A nanobody against probable prefoldin subunit 4 from Eimeriidae

The nanobody covered a helix near the N-terminus of probable prefoldin subunit 4, along with the loop leading into it and a second loop near the C-terminus. This surface mixed hydrophobic side chains with polar groups available for hydrogen bonding. All structures and binding effects described here were computed, and none was measured.

Target sequence: MASEIDVSEEAQKRLCRFSYLSHSIGTMEERLAVLKKKITALSDASEEVEVSFTDDDLWIKVGQSCYVQQSADGVQEHLSAAQEETRAELRKLDNTLAAYRSEMLELKAKLYAEFGNRVNLDK

Starting nanobody: QVQLQESGGGLVQPGGSLRLSCAASGDVSSIIFVGWYRQSPGKQRELVATISSGGSTYHVYSVKGRFTISRENAKNAWYLQMNSLKPEDTGVYYCHAFSRRYGQSWGQGTQVTVSS

Backbone model:
Amino acid sequence: MASEIDVSEEAQKRLCRFSYLSHSIGTMEERLAVLKKKITALSDASEEVEVSFTDDDLWIKVGQSCYVQQSADGVQEHLSAAQEETRAELRKLDNTLAAYRSEMLELKAKLYAEFGNRVNLDK
Amino acid sequence: QVQLQESGGGLVQPGGSLRLSCAASGDVSSIIFVGWYRQSPGKQRELVATISSGGSTYHVYSVKGRFTISRENAKNAWYLQMNSLKPEDTGVYYCHAFSRRYGQSWGQGTQVTVSS
Repeated sequence: MASEIDVSEEAQKRLCRFSYLSHSIGTMEERLAVLKKKITALSDASEEVEVSFTDDDLWIKVGQSCYVQQSADGVQEHLSAAQEETRAELRKLDNTLAAYRSEMLELKAKLYAEFGNRVNLDK
Repeated sequence: QVQLQESGGGLVQPGGSLRLSCAASGDVSSIIFVGWYRQSPGKQRELVATISSGGSTYHVYSVKGRFTISRENAKNAWYLQMNSLKPEDTGVYYCHAFSRRYGQSWGQGTQVTVSS
């Protein structure tokens, strides 16, 4: 028959969990890439402030056409806070990703044992 | 490939009913089961019900007796009949199909809102 595979309730639940994990991992990987770019940008900004060699006030854009005068130390304090927040989110995301990837590997093993090459789990 | 389109969402009062539809196109003969998931604001997407190509169904405990998943083979369409709706059922409902050849496919979702 064209539809050779009928799946048990347990197999349906495993495939549903696999699908959830696969979708979630993809979403988190996209977020991870965004956070990594943000860390690099914040690090570059902090380095530019550091190499100024003066404590002169700096002009920080706070809107489209608004600037605020701020000391180099004040700017570094803001950048450091943003870096810490971003790294905390990145660590949390990395931990969840590792757990989901591990669970997906276990599910793949069970699903391949049941279905062999009759089901494509790599897409 | 397999493409999915949901419909039938809307606003309904507690105790009311809605029927969600999922239409499939592409290589529909490769589909081995279809499921409905839902996602409330701030929560993870969760499974609601599944039906296999052979008609075997599963419903999660929180919807058992109130929701019924079904299939109409002639139309390549699947349905989720939702009765006795509660505010807790509010969320975006996604159709999901698993193809033996192409893996998972998801629809874009249909909003269900249960409020007085």

Numbering ran sequentially along each chain, without an antibody scheme. In the starting model, CDR1 and CDR2 met the target's first loop and the start of the helix, CDR3 bridged the helix and the C-terminal loop, and framework residues lay farther along the helix. Every substitution was in the nanobody, and each candidate was built on and compared with the current lead, initially the starting design.

S52->N in CDR2 with H96->V in CDR3 gave a large predicted loss. S52 had hydrogen bonded to target D6, and H96 had both bonded to and rested against target S19. Valine cannot make that side-chain bond, a plausible cost, but the candidate could not be placed reliably enough to check.

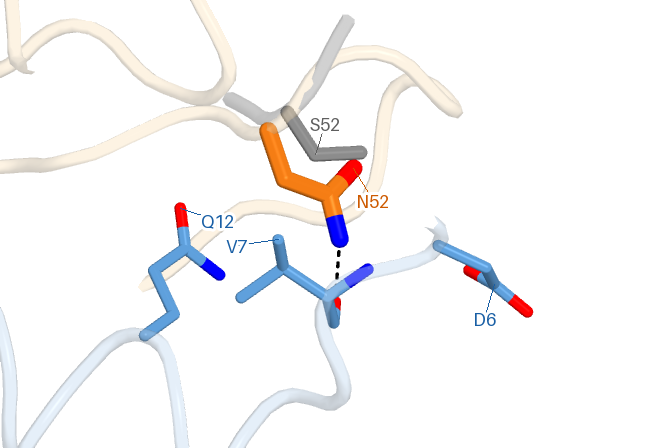
S52->N near target D6, V7 and Q12, with the old side chain gray, the new one orange and target residues blue. Each close-up shows one of several predicted models, with close polar atoms joined by dashes; the description keeps to bonds found in a majority of the models.

With S56->P in CDR2 and R100->Y in CDR3, predicted binding was weaker. Both original residues had made backbone hydrogen bonds, S56 to target Q12 and R100 to target N120. Proline restricts the backbone and lacks an amide hydrogen, so it may have disturbed CDR2, although the new geometry was uncertain.

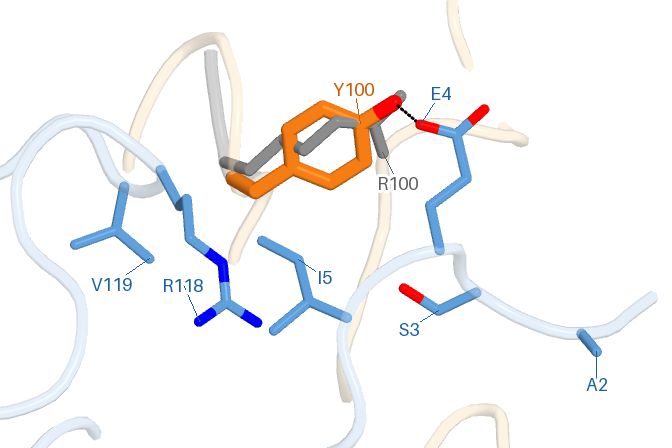
R100->Y near target I5, R118 and V119.

Y58->M in CDR2 and R101->G in CDR3 were computed to be unfavorable together. The Y58 ring had lain against target E9 and K13, and the R101 backbone had bonded to target N120. No dependable complex emerged, leaving the missing ring and a looser CDR3 as possible causes.

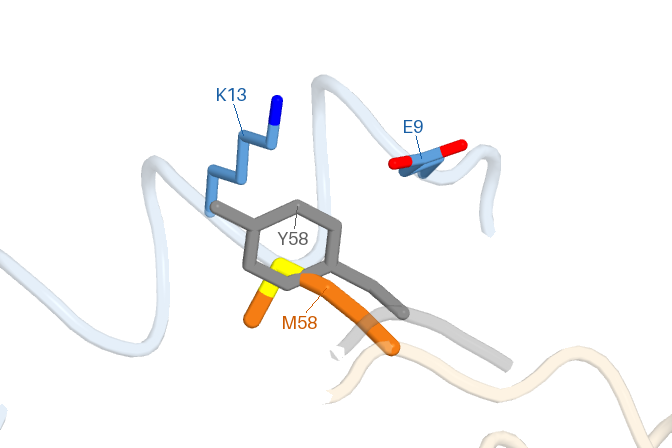
Y58->M beside target E9 and K13.

The CDR1 pair I32->L and F33->N produced a predicted loss. I32 had contacted target I5 and V7, while F33 had covered target Q12, L15 and C16. Small, polar asparagine probably suited this largely hydrophobic patch less well, though its contacts could not be established.

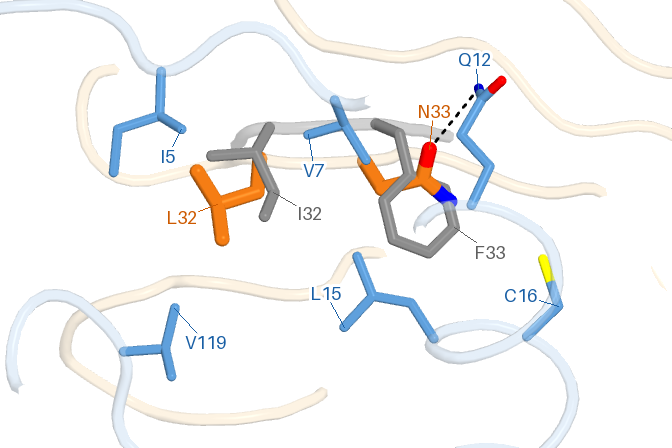
F33->N and I32->L among target I5, V7, L15 and C16.

Predicted binding was weaker after S52->T and Y58->F in CDR2. Threonine retained a hydroxyl like the one that had bonded to target D6, and phenylalanine retained the ring that had met target E9 and K13. Without a trustworthy new structure, the contacts did not explain the result.

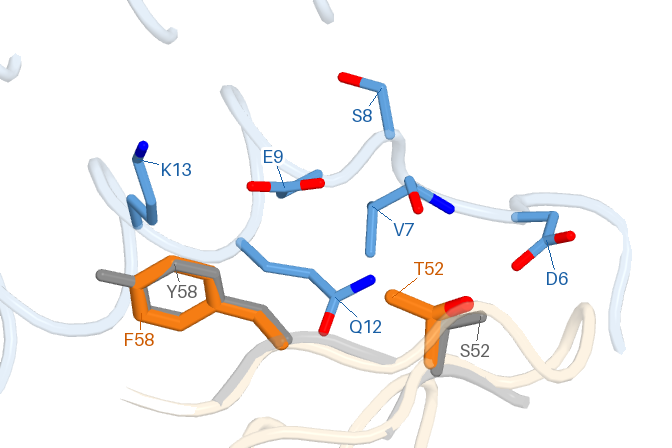
S52->T and Y58->F laid onto the earlier design's pose, near target D6, E9 and K13.

Combining F33->Y in CDR1 with F98->Q in CDR3 was computed to be strongly unfavorable. F33 had rested on the target helix, and F98 had sat among target L15, F18, V119 and L121, where helix and C-terminal loop came together. The binding mode was unresolved, but both substitutions added polar groups that would likely be costly to bury there.

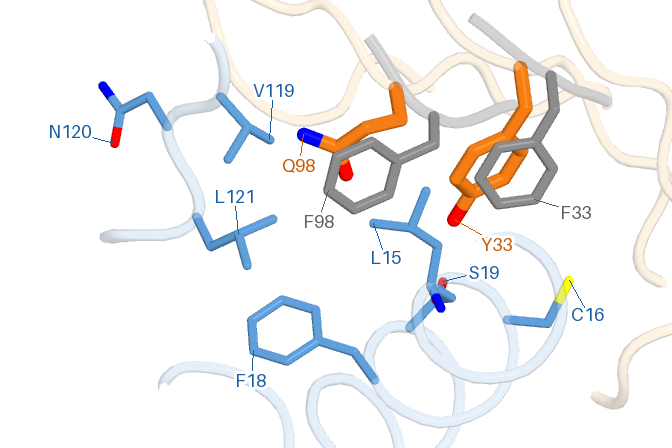
F98->Q and F33->Y with target L15, C16, F18, V119 and L121.

Y58->R in CDR2 plus G103->I in CDR3 made predicted binding much weaker. Y58 had leaned on target E9 and K13, while G103 had only grazed target N120 and K123. Arginine might have been repelled by the nearby lysine, or isoleucine might have crowded CDR3; the model was too uncertain to tell.

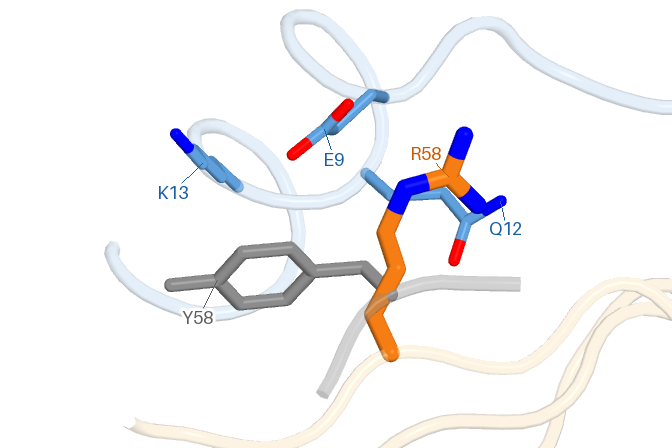
Y58->R near target E9, Q12 and K13.

I32->V in CDR1 with S56->P in CDR2 brought a large predicted loss. Valine shortened the side chain that had reached target I5 and V7, and proline again replaced a residue whose backbone bonded to target Q12. No reliable placement was found. Proline had now appeared in two losses, though never alone.

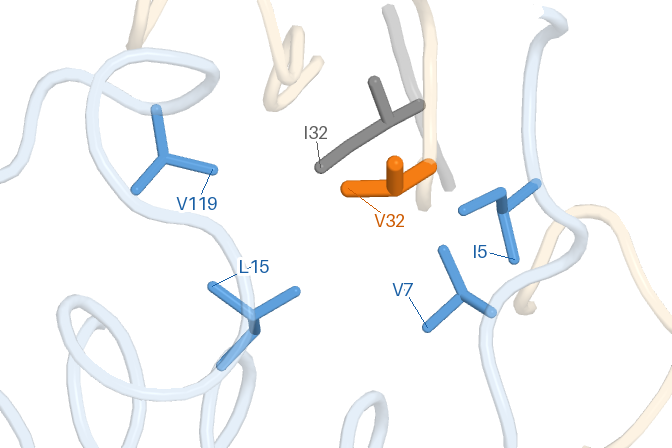
I32->V among target I5, V7, L15 and V119.

V34->M in CDR1 and S52->G in CDR2 left predicted binding about the same. Neither residue at position 34 made steady contact with the target. Glycine gave up the bond to target D6 and only brushed Q12, suggesting that this bond was dispensable. The starting design remained the current lead.

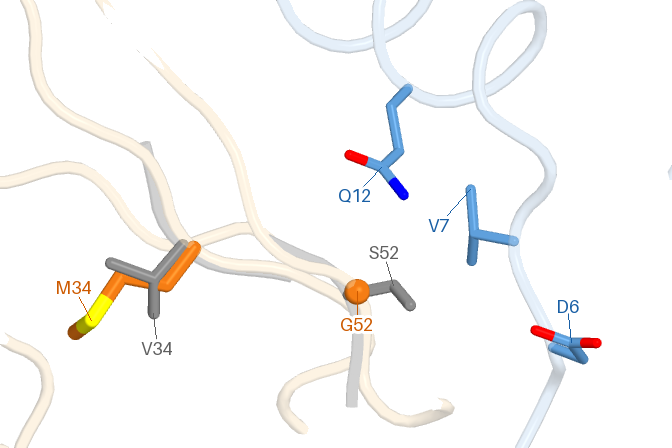
S52->G and V34->M, with target D6, V7 and Q12.

The CDR2 pair I51->L and S53->N gave a predicted gain and became the current lead. Position 51 stayed in marginal contact with target Q12, and N53 lost the serine's hydrogen bond to the backbone of target I5. Nearby, nanobody S56 gained a bond to target Q12, so the benefit may have come indirectly from a resettled loop.

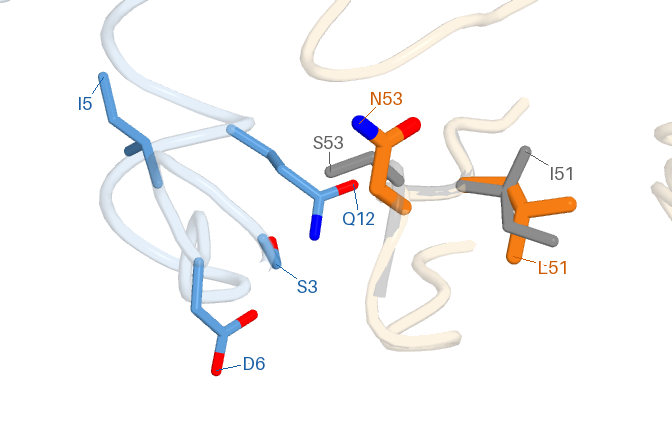
S53->N and I51->L near target S3, I5, D6 and Q12.

With F33->P in CDR1 and R100->T in CDR3, predicted binding was far weaker. F33 had covered target Q12, L15 and C16, and R100 had touched target I5 while bonding to the N120 backbone. Proline may have distorted CDR1, and threonine may have been too short to reach, but the new contacts were undetermined.

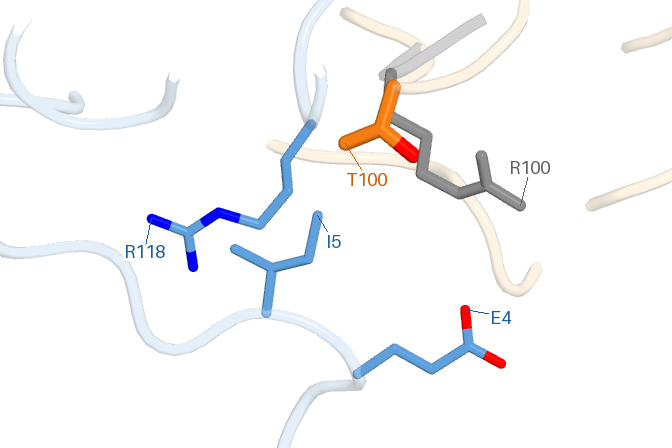
R100->T near target E4, I5 and R118.

T50->Q in CDR2 and G103->R in CDR3 were computed to be highly unfavorable. T50 had hydrogen bonded to target Q12, and G103 had lain just within reach of target N120. Both replacements were larger, which suggested crowding, although there was no credible complex to confirm it.

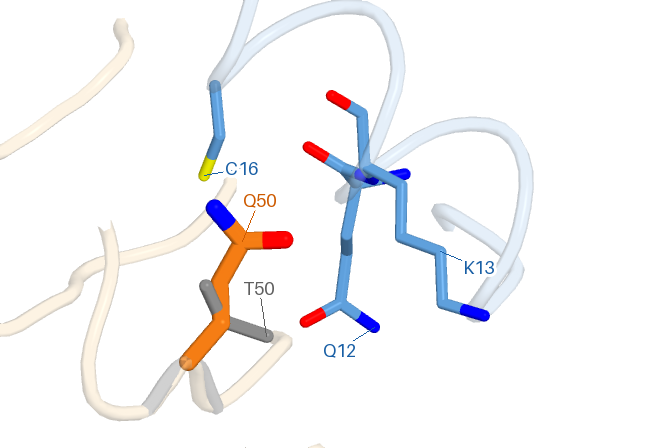
T50->Q laid onto the earlier design's pose, beside target Q12, K13 and C16.

F33->I in CDR1 with the reversion N53->S in CDR2 made predicted binding stronger, and both were carried forward. I33 kept only the contact with target L15, and S53 lightly touched target I5. Nanobody T50 gained packing against target C16 as Y37 lost it, S56 lost its added bond to target Q12, and Y58 left target E9. These contacts did not readily explain the gain, but an aromatic ring was evidently not required at position 33.

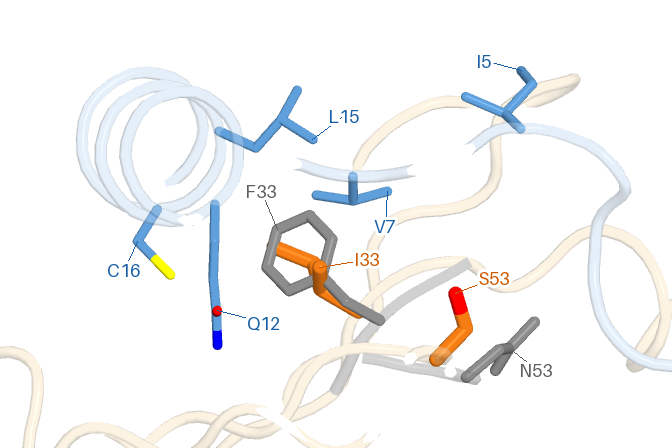
F33->I and N53->S with target I5, V7, Q12, L15 and C16.

The CDR3 pair R100->M and Q104->L was computed to be favorable and became the current lead. M100 kept arginine's contacts with target I5 and V119 and its backbone bond to N120, and added F115 and R118. A flexible, uncharged chain probably fitted better between hydrophobic residues and a target arginine. L104 stayed against target S19 but lost the bond to S22.

The target's N-terminus also engaged CDR1 in this candidate. Nanobody I31 formed a backbone bond with target A2, I32 gained contact with target I5, and V34 met target M1, while in CDR2, Y58 lost contact with target K13. Neither substitution could be credited alone.

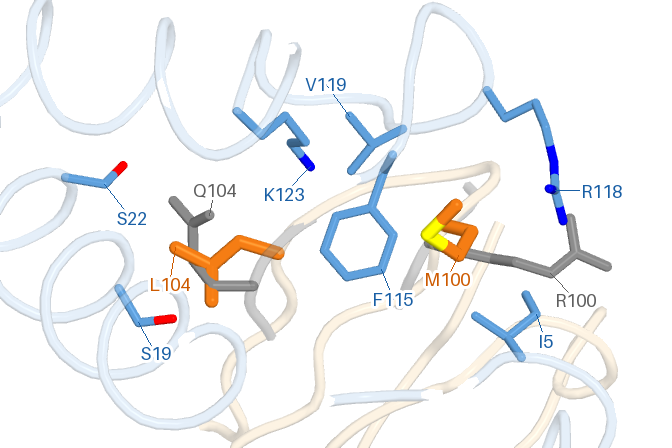
R100->M and Q104->L with target I5, S19, S22, F115, R118 and V119.

S53->N and S56->D in CDR2 led to a large predicted loss. By now S53 lay against target M1 and bonded to the A2 backbone, while the S56 backbone still bonded to target Q12. Asparagine at 53 had earlier been part of a gain, so either its changed surroundings or the new charge at 56 may have mattered. The candidate's position on the target was unclear.

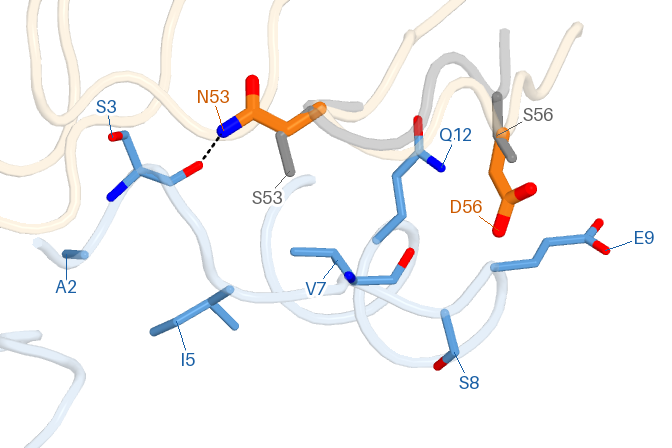
S53->N and S56->D near target A2, I5, E9 and Q12.

Predicted binding was much weaker with L51->I in CDR2 and L104->E in CDR3. L51 had contacted target M1, and L104 target S19. No firm structure was obtained, but glutamate may have partly buried a charge where neutral glutamine and leucine had been accommodated, and isoleucine may have fitted the target's N-terminus less well.

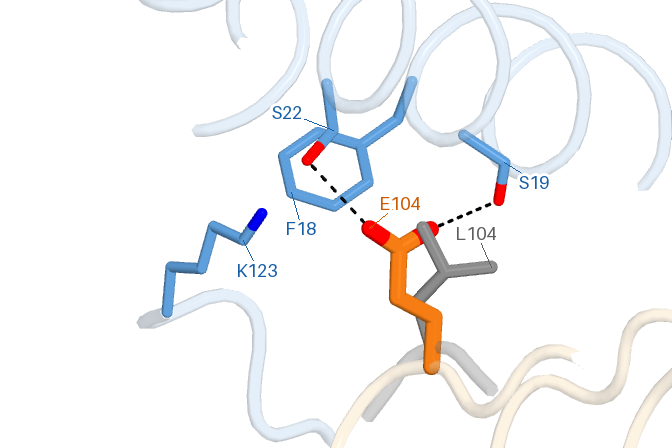
L104->E near target F18, S19, S22 and K123.

V34->M in CDR1 with M100->R in CDR3 resulted in a large predicted loss. V34 had been touching target M1, and M100 had spanned target I5, F115, R118 and V119. Methionine at 34 had seemed tolerable when that position had no steady partner, but might now have crowded one, while arginine returned a positive charge beside target R118. The model was too doubtful to separate these effects.

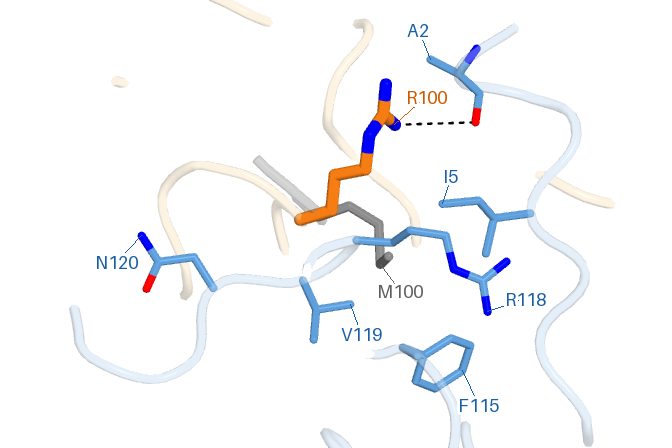
M100->R among target I5, F115, R118, V119 and N120.

The best design overall carried F33->I, I51->L, R100->M and Q104->L. Its predicted binding was much stronger than that of the start, and its interface was modelled with confidence.

Final nanobody: QVQLQESGGGLVQPGGSLRLSCAASGDVSSIIIVGWYRQSPGKQRELVATLSSGGSTYHVYSVKGRFTISRENAKNAWYLQMNSLKPEDTGVYYCHAFSMRYGLSWGQGTQVTVSS

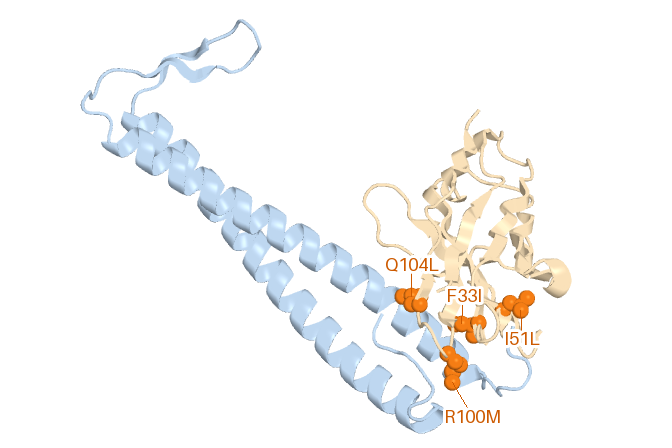
The whole final complex, with the target pale blue, the nanobody pale orange and side chains that differ from the start as orange spheres.

The predictions favored a hydrophobic center joining the target's helix to both terminal loops. That meant aromatic F98 against target L15, F18, V119 and L121, aliphatic I32 and I33 around target L15, and flexible, neutral M100 between target I5 and the C-terminal loop. Nanobody I31, V34, L51, S53 and R71 surrounded target M1. Hydrogen bonds framed this center, from the backbone at 100 and 101 to target N120, from the backbone at 56 to target Q12, and from H96 to target S19. Uncharged L104 and the framework residues Y37, Q44, R45, L47 and W106 covered more of the helix, though the framework was never varied.

The predictions disfavored candidates with polar replacements at 33 and 98, proline at 33 or 56, acidic residues at 56 or 104, or added bulk at 50 and 103. Because substitutions always came in pairs, each preference remained an inference. Taken together, they favored close hydrophobic fit and intact backbone bonds to target N120 and Q12 over keeping every side-chain hydrogen bond.